Edits to an antibody Fv against an AlpA family phage regulatory protein

The starting design is an antibody Fv modelled across a helical stretch and the adjoining loops and strands of its target, an AlpA family phage regulatory protein from Pseudomonadota. All structures and binding effects described here are computed, and none has been measured.

Target sequence: MHKSGPDAFLLTIDDVLRMTGYRSRSSIYRLMKRSQIPLPIMVGGGRVRWRSGDIEHWLKSLPTQSYG

Starting design: VH: EVQLVQSGAEVKKPGESLKISCKGSGYTFIKSWIGWVRQMPGKGLEWMGMILIEKDWKYYSEKFKVQVTISADKSISTAYLQWSSLKASDTAMYYCAREQITGEVVPDYWGQGTLVTVSS VL: DIVMTQTPLSLSVTPGQPASISCRSSQSLQYDNGINLLHWYLQKPGQSPQLLIYEASNRFSGVPDRFSGSGSGTDFTLKISRVEAEDVGVYYCMQDATLPYTFGQGTKVEIK

Here is the predicted structure of the unmutated complex.
């Protein structure tokens, strides 16, 4: 049986933009600097990547607010 | 008041190791980044990298990632820049600068600088 | 890496006269909420850099109002309405819109 894990994919910043709905790379970096998104890993050449499982988990864990 | 106090000037020979420090006070150190900036004699500013203190997460610019190590000891509110084997071309002024993770996230307060001189 | 280009590289100013420094980036520094991630620093002789203007146009705490910043996208300007002797030094623009951060080459301002 083939095991798939949440860390099977490394996401580029463009992938993270698509998953979050932000349009600017700078917005993702600002979230990172504010500790409001999972930290990326360094992959050489000054590039960073996010583990897909970390982003998916983070998206599911965001609080939902209702009008009270 | 926010202060970043760096360790004193260093005179070293090629091949020696060195660890310089940047101690932050007057703010919540663990909720911040410390960045390091090099200024070679008579030259401009070059960003080297940064560390998120709380998570011990580091980013290095490509130019510097094999040349230096950035670290911190949050128990004493201190960040470090370290060389395992200095070269004459490492002669420069080195600044630390902080960024908070809240409010205006920008390098706002800088240390006084540490002059490192490497000569035979 | 985003290349930051400053003009002029040096500027000699009569006291009390205005000065203007240009910074151009190789990519847009603007992000989703319209904020431009461009900052200005002054390094006075023998001192560490100090933040003057953050996010293109906001004066940092304690910065005199003769300093102002403007521009968006890729073109930014720092203006000093009336240059004083204490304004001498090297001015740098810097971007933190991407990693790594990058600085302009610096503009040396002198009094003549």
């Amino acid at each position: 049986m083939h095991k798939s894990g949440p860390d099977a994919f490394l996401l580029t910043i463009d992938d993270v933009l698509r998953m979050t709905g932000y349009r600017s790379r700078s917005s993702i970096y600002r979230l990172m600097k504010r500790s409001q998104i999972p930290l990326p890993i360094m992959v050489g050449g000054g590039r960073v990547r996010w583990r897909s499982g970390d982003i998916e988990h983070w998206l599911k864990s965001l609080p939902t607010q209702s009008y009270g | 008041e926010v202060q970043l106090v760096q360790s004193g000037a260093e005179v070293k020979k090629p091949g020696e190791s060195l660890k310089i420090s940047c101690k932050g006070s007057g703010y919540t150190f663990i909720k911040s980044w410390i960045g390091w900036v090099r200024q070679m004699p008579g030259k401009g500013l070059e960003w080297m990298g940064m560390i998120l203190i709380e998570k011990d997460w580091k980013y290095y610019s490509e130019k510097f990632k094999v040349q230096v190590t950035i670290s911190a000891d949050k128990s004493i509110s201190t960040a470090y820049l370290q060389w395992s084997s200095l070269k004459a071309s490492d002669t420069a002024m080195y600044y630390c600068a902080r960024e908070q993770i809240t409010g205006e996230v920008v390098p706002d307060y800088w240390g006084q600088g540490t002059l490192v001189t490497v000569s035979s | 890496d985003i290349v930051m280009t400053q003009t002029p590289l040096s500027l000699s100013v009569t006291p009390g006269q205005p000065a203007s420094i240009s910074c151009r980036s190789s990519q847009s520094l603007q992000y989703d909420n319209g904020i431009n991630l461009l900052h200005w620093y002054l390094q006075k002789p023998g001192q560490s850099p100090q933040l003057l203007i953050y996010e293109a146009s906001n004066r940092f705490s304690g910065v005199p109002d003769r300093f102002s910043g403007s521009g968006s996208g890729t073109d930014f300007t720092l203006k000093i309405s009336r240059v004083e002797a204490e304004d001498v030094g090297v001015y740098y623009c810097m971007q933190d819109a991407t990693l790594p951060y990058t600085f302009g080459q610096g503009t040396k301002v002198e009094i003549k």

Binder residues carry the prefix H: (heavy chain) or L: (light chain), and target residues have none. Numbering is sequential along each chain.

Target R30 and K33 form salt bridges with acidic binder residues, R30 with L:E55 and L:D96, and K33 with L:D96 and H:E99. K33 also meets H:W33 and L:Y101. To one side, CDR-H2 covers the nonpolar M32, L39, P40, M42 and V48. To the other, CDR-L1 reaches R23, S24, S26 and S27. CDR-H3 lies against R34, and CDR-L3 against Y29.

Design 1. H:I101T, H:E104I, L:Q30E and L:P100E together score above the starting design. H:T101 rests against R34 as the isoleucine does, L:E30 remains at the edge of S24, and the other edited positions make no lasting target contact. Elsewhere, H:E99 settles against K33 and L:L99 against M32, while H:Y59 loses its contact with V48 and its hydrogen bond to G46. No edit can be credited alone, and all four are carried forward in the running best.

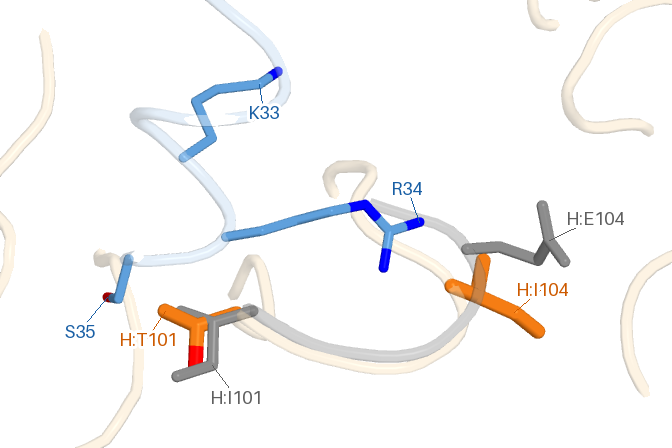
H:I101T and H:E104I with target K33, R34 and S35, showing old side chains in gray, new ones in orange and target residues in blue. Each close-up shows one of several predicted models, with close polar atoms joined by dashes; the text counts only contacts that most of the models share.

Design 2. With H:W33Q, H:W57M, L:T98I and L:L99V, predicted affinity is far lower than for the running best. The design has no reliable modelled placement, so its new contacts are unknown. Before editing, the tryptophans between them cover M32, K33, L39, P40 and M42 and hydrogen-bond to the target backbone, while the light-chain pair covers Y29. Losing that broad aromatic surface is a plausible cause, though it is not isolated.

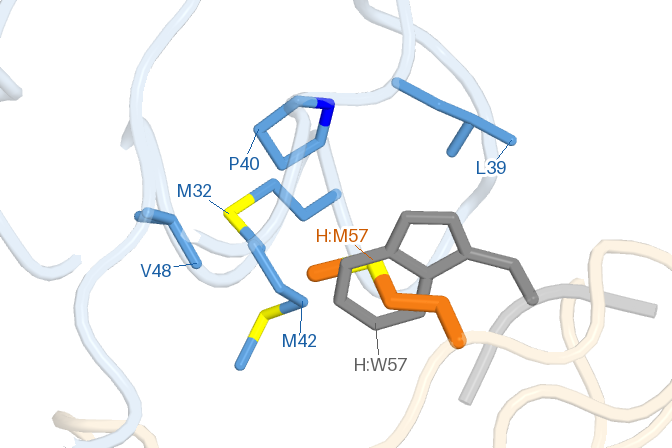
H:W57M with target M32, L39, P40, M42 and V48.

Design 3. L:D96W is predicted to destabilize the complex greatly. The aspartate forms salt bridges with R30 and K33, whereas the tryptophan only lies against them. Hydrogen bonds from the backbone of H:V105 to R30 and of L:A97 to S26 also disappear. A bulky neutral ring appears to be a poor substitute for a carboxylate between these positive side chains.

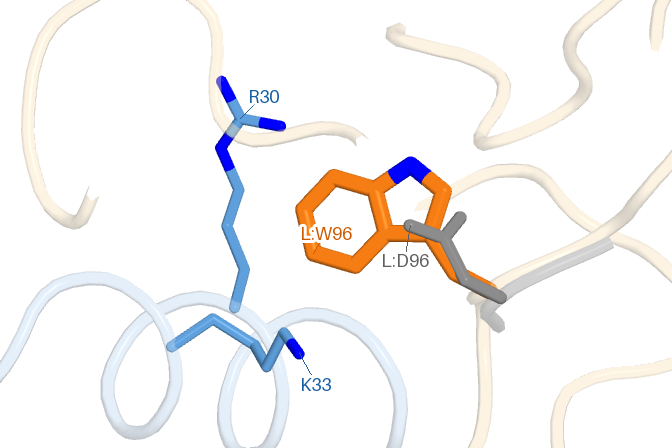
L:D96W with target R30 and K33.

Design 4. H:L52I scores far below the running best. Either isomer contacts L39, while farther away R30 loses its salt bridge to L:D96 and gains a hydrogen bond to L:Y31. Branching closer to the backbone may alter how CDR-H2 sits, but the contacts do not clearly explain so large a drop.

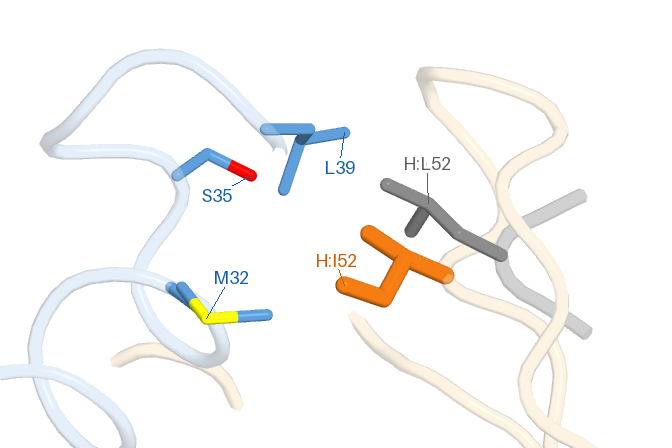
H:L52I with target M32, S35 and L39.

Design 5. H:K55E leaves predicted affinity about the same and is not kept. Glutamate lies against L39 just as lysine does. The contact probably relies on the methylene groups that both side chains share, making the terminal charge unimportant.

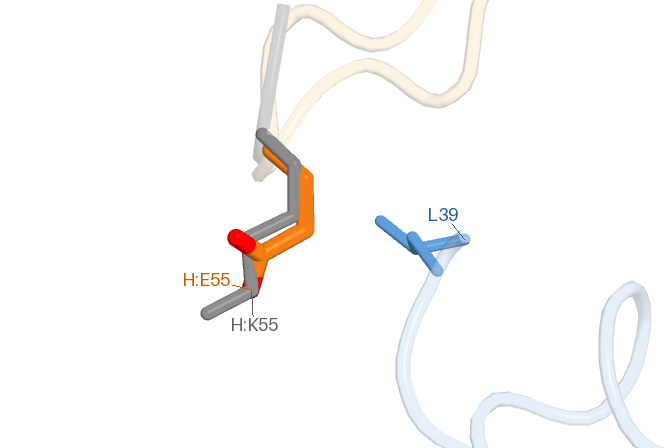
H:K55E with target L39.

Design 6. H:K58R scores about level with the running best, which stands. Lysine and arginine each only graze M42, so this exchange preserves both the charge and the marginal role of the position.

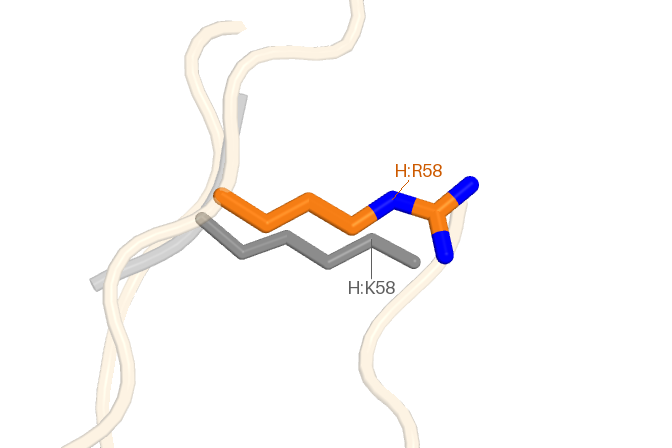
H:K58R, with no target residue near enough to be drawn.

Design 7. H:V105L has little predicted effect on the stability of the complex and is set aside. Leucine stays against R34, gives up K33, and replaces the backbone hydrogen bond to R30 with simple packing. R30 again trades its salt bridge with L:D96 for a hydrogen bond with L:Y31. Since that trade brings no net cost here, it is unlikely to explain design 4 by itself.

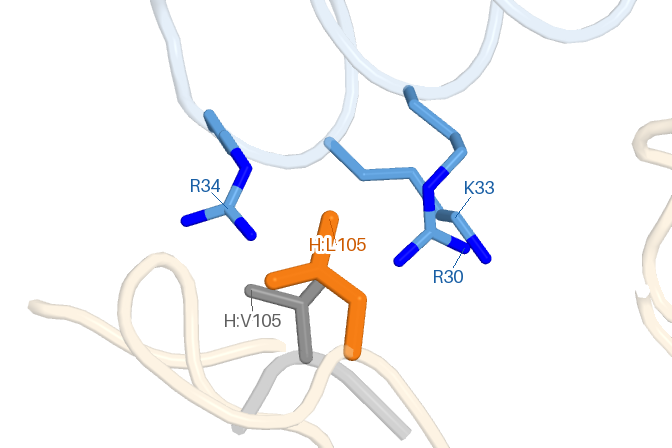
H:V105L with target R30, K33 and R34.

Design 8. Combining H:I30T, H:V105I, L:Y31D and L:A97E leaves predicted affinity essentially unchanged. L:D31 replaces the tyrosine's contacts along S26, S27 and R30 with a salt bridge to R30, and L:E97 forms another with R25. However, R30 loses its bridge to L:D96 and its hydrogen bond to the backbone at H:105. Position H:30 stays off the interface. Gains and losses may cancel, and the running best is retained.

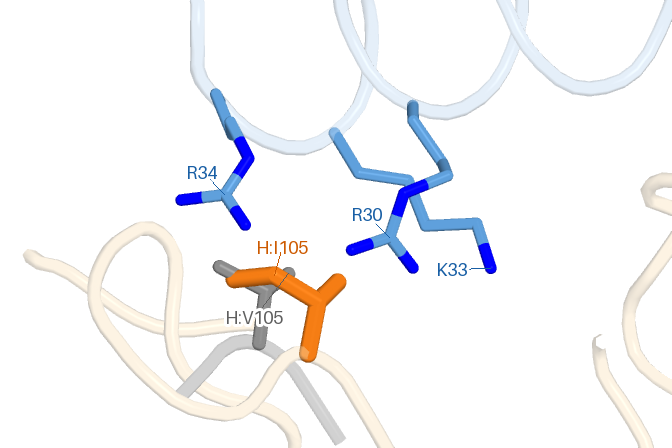
H:V105I with target R30, K33 and R34.

Design 9. H:I30T, H:W33S, H:Q100E and L:Y31D score on a par with the running best and are not adopted. Serine gives up the tryptophan's contacts with M32 and K33, and neither H:T30 nor H:E100 engages the target. L:D31 this time only brushes it, but neighbouring L:D32 gains contacts with Y22, S24 and S27. These may compensate, and in this combination at least, H:W33 is replaceable.

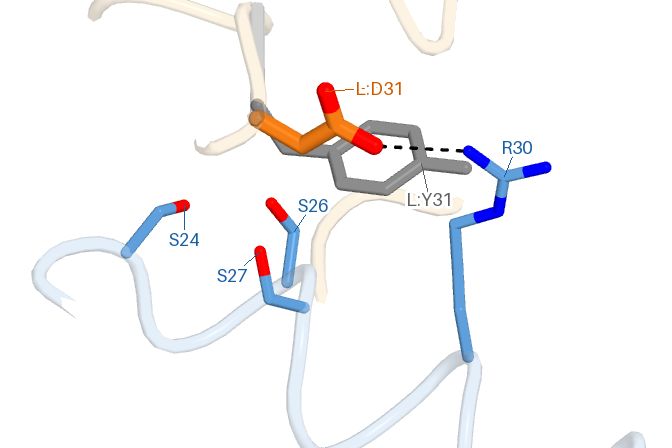
L:Y31D with target S24, S26, S27 and R30.

Design 10. H:L52I, L:E55Q, L:L99G and L:Y101E are together predicted to destabilize the complex severely. No dependable arrangement of the partners emerges. In the running best, L:E55 pairs with R30, L:L99 covers Y29 and M32, and L:Y101 hydrogen-bonds to K33. Removing the charge at L:55 and the side chain at L:99 could hurt, but H:L52I already causes a large drop alone, so the other edits cannot be judged individually.

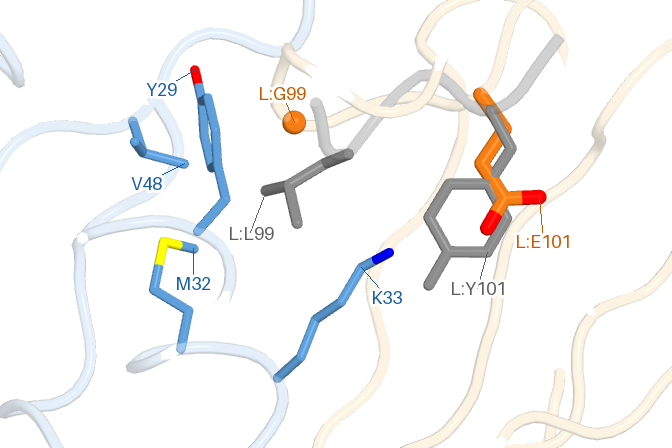
L:L99G and L:Y101E with target Y29, M32, K33 and V48.

Design 11. For H:W33D, predicted affinity is much lower. Aspartate keeps only a faint contact with K33, losing the ring's packing against M32 and K33 and its hydrogen bond to the K33 backbone. Because serine is tolerated in design 9, ring loss may not be the whole explanation. A negative charge may be poorly accommodated here, or the accompanying edits in design 9 may mask the cost.

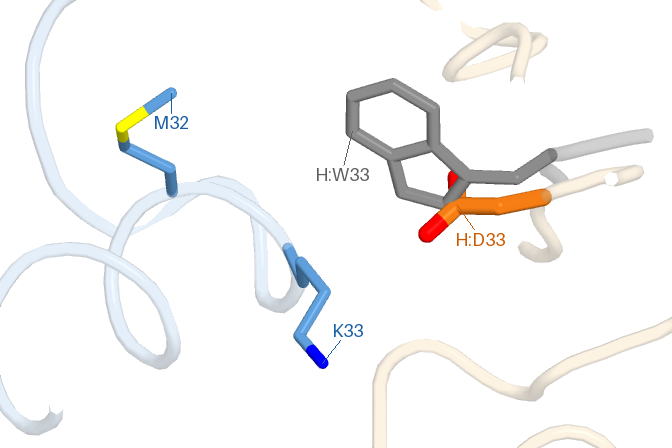
H:W33D with target M32 and K33.

Design 12. The design carrying H:T101Y, H:V105N, L:D32Y and L:D96E scores far below the running best. H:Y101 moves from R34 to S35, H:N105 keeps R34 but releases R30 and K33, and the H:G103 backbone loses its hydrogen bond to R34. L:Y32 meets Y22 and now bonds to S27 through its backbone. L:E96 preserves the salt bridges to R30 and K33, so the loosened CDR-H3 or the lost aspartate at L:32 seems a likelier cause.

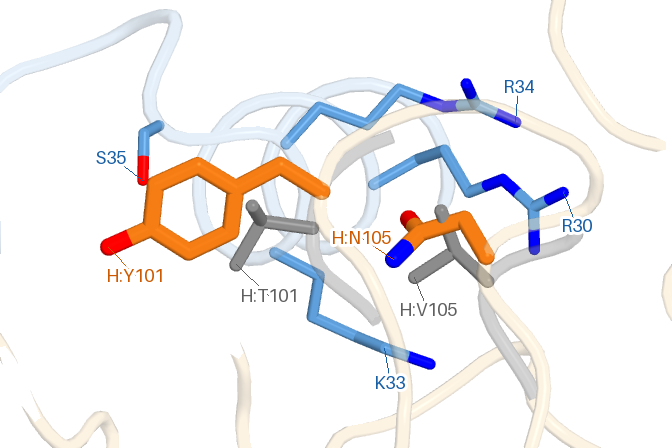
H:V105N and H:T101Y with target R30, K33, R34 and S35.

Design 13. L:Y31M is predicted to stabilize the complex and gives a new running best. Methionine keeps the tyrosine's contact with R30 but not those with S26 and S27, and L:A97 loses its hydrogen bond to S26. In return, the L:E30 backbone hydrogen-bonds to S24, and L:D32 closes against Y22 and S24. L:D32 gains these contacts with L:Y31D too, suggesting that removing the ring lets CDR-L1 approach the target loop. Methionine may allow this while keeping a nonpolar surface against R30.

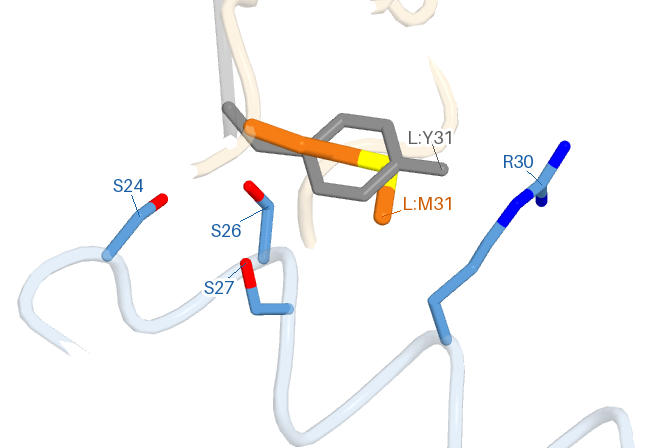
L:Y31M with target S24, S26, S27 and R30.

Design 14. With L:D32G, L:A97L, L:L99P and L:Y101H, predicted affinity falls far below that of the new running best. Glycine loses the aspartate's network of packing and hydrogen bonds across Y22, R23, S24 and S27. Proline keeps Y29 but not M32, and histidine lacks the hydrogen bond to K33. The contact that L:L97 gains with S26 seems too little to offset these losses, whose separate costs are unknown.

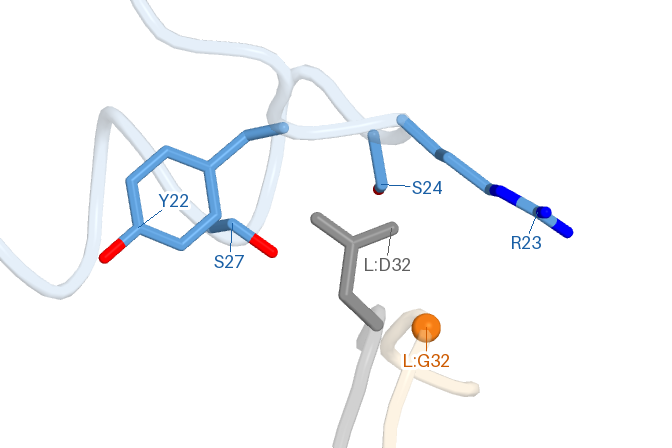
L:D32G with target Y22, R23, S24 and S27.

Design 15. H:W57M, H:E99A, L:M31Q and L:L37T are predicted to destabilize the complex strongly. H:M57 retains only L39 from the tryptophan's broad footprint, H:A99 cannot form the salt bridge to K33, and L:T37 no longer reaches R30. L:Q31 adds contacts with S26 and S27, and H:Y59 takes over those with M32 and P40. These substitutes apparently do not make up for the lost packing and charge pairing.

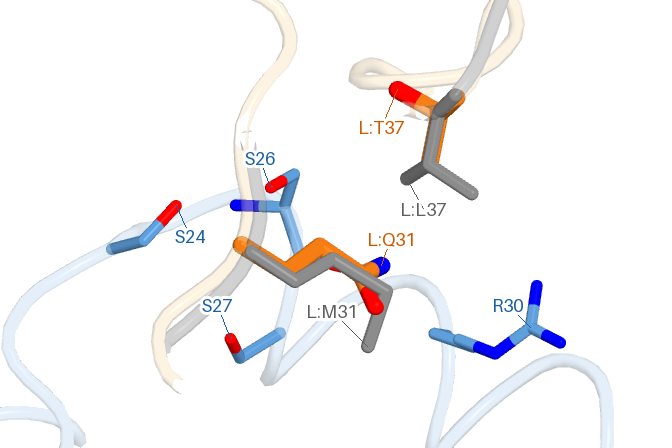
L:M31Q and L:L37T with target S24, S26, S27 and R30.

Design 16. L:L99W scores below the running best. Tryptophan keeps Y29 and M32 and adds K33, with further contacts appearing around R30 and K33. However, packing is lost between H:W33 and M32, H:L52 and L39, and H:E99 and K33. The larger ring may nudge the target away from the heavy chain, outweighing the local gain.

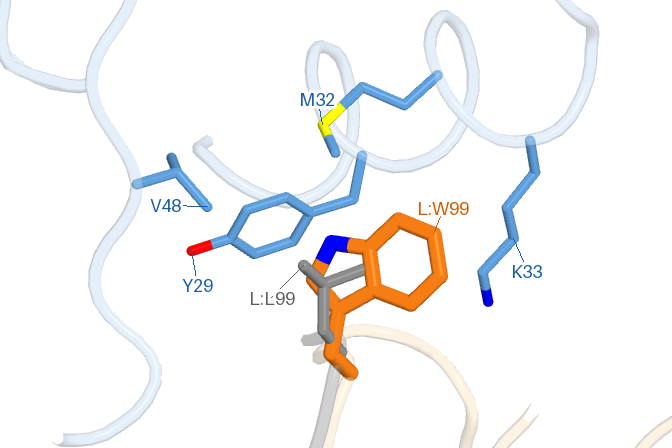
L:L99W with target Y29, M32, K33 and V48.

Design 17. H:K55E, L:D96E, L:T98D and L:Y101E give a higher predicted affinity, and all four enter the running best. L:E101 turns the tyrosine's hydrogen bond with K33 into a salt bridge, while L:E96 maintains the bridges to R30 and K33. H:E55 still meets L39, and L:D98 remains peripheral to Y29. Among other shifts, H:Y59 regains G46 and V48, and H:W57 loses M42. Added negative charge plausibly suits this basic surface, but no edit is isolated as the cause. H:K55E alone is neutral in design 5, and L:Y101E and L:D96E occur with other partners in the low-scoring designs 10 and 12.

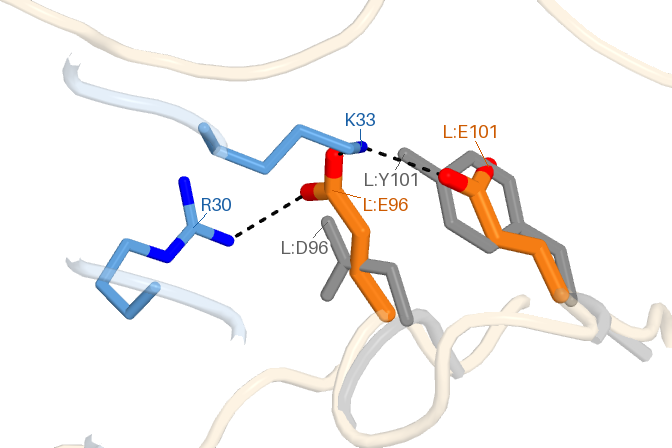
L:D96E and L:Y101E with target R30 and K33.

Design 18. H:T102Y makes no appreciable difference to predicted affinity and is not retained. Threonine only skims R34, and tyrosine finds no persistent partner, so this side chain seems to contribute little.

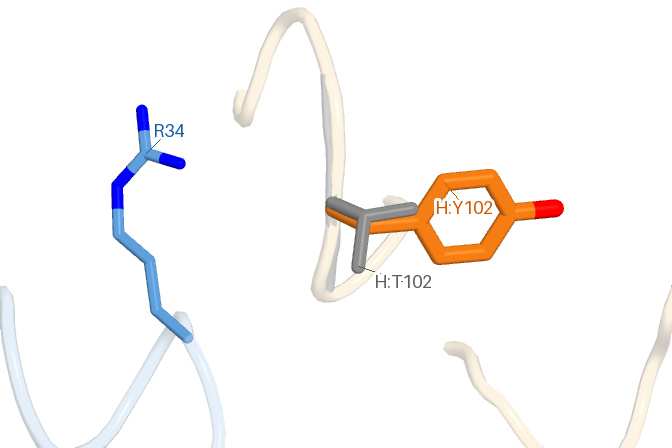
H:T102Y with target R34.

Design 17 is the best overall, scoring far above the starting design with a confidently predicted interface. It carries H:K55E, H:I101T, H:E104I, L:Q30E, L:Y31M, L:D96E, L:T98D, L:P100E and L:Y101E.

Final design: VH: EVQLVQSGAEVKKPGESLKISCKGSGYTFIKSWIGWVRQMPGKGLEWMGMILIEEDWKYYSEKFKVQVTISADKSISTAYLQWSSLKASDTAMYYCAREQTTGIVVPDYWGQGTLVTVSS VL: DIVMTQTPLSLSVTPGQPASISCRSSQSLEMDNGINLLHWYLQKPGQSPQLLIYEASNRFSGVPDRFSGSGSGTDFTLKISRVEAEDVGVYYCMQEADLEETFGQGTKVEIK

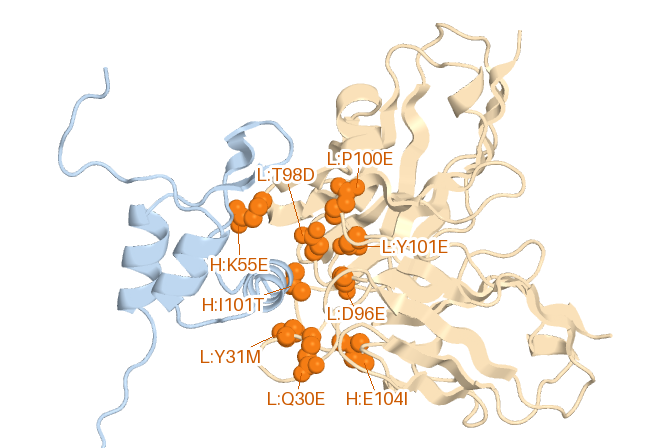
The final complex, with the target in pale blue, the binder in pale orange and side chains that differ from the start as orange spheres.

Against this target, the predictions favor a cluster of carboxylates around R30 and K33, supplied by H:E99, aspartate or glutamate at L:96 and, in the final combination, L:E101. Beside it they favor closely fitted nonpolar side chains: leucine at H:52 against L39, aromatic H:W57 and H:Y59 over the patch around P40 and M42, and a medium-sized leucine at L:99 against Y29 and M32. H:W33 is best kept against K33, although serine is tolerated in one combination. In CDR-L1, methionine is preferred to tyrosine at L:31, next to an aspartate at L:32 that hydrogen-bonds to the R23 and S24 backbone. Positions H:55, H:58, H:102 and H:105 tolerate the single edits tried.

The predictions most directly disfavor tryptophan at L:96 or L:99, isoleucine at H:52 and aspartate at H:33, so neither extra bulk nor extra negative charge helps everywhere. They also argue against replacing H:W57, H:E99 or L:D32, though that evidence comes only from designs with several edits.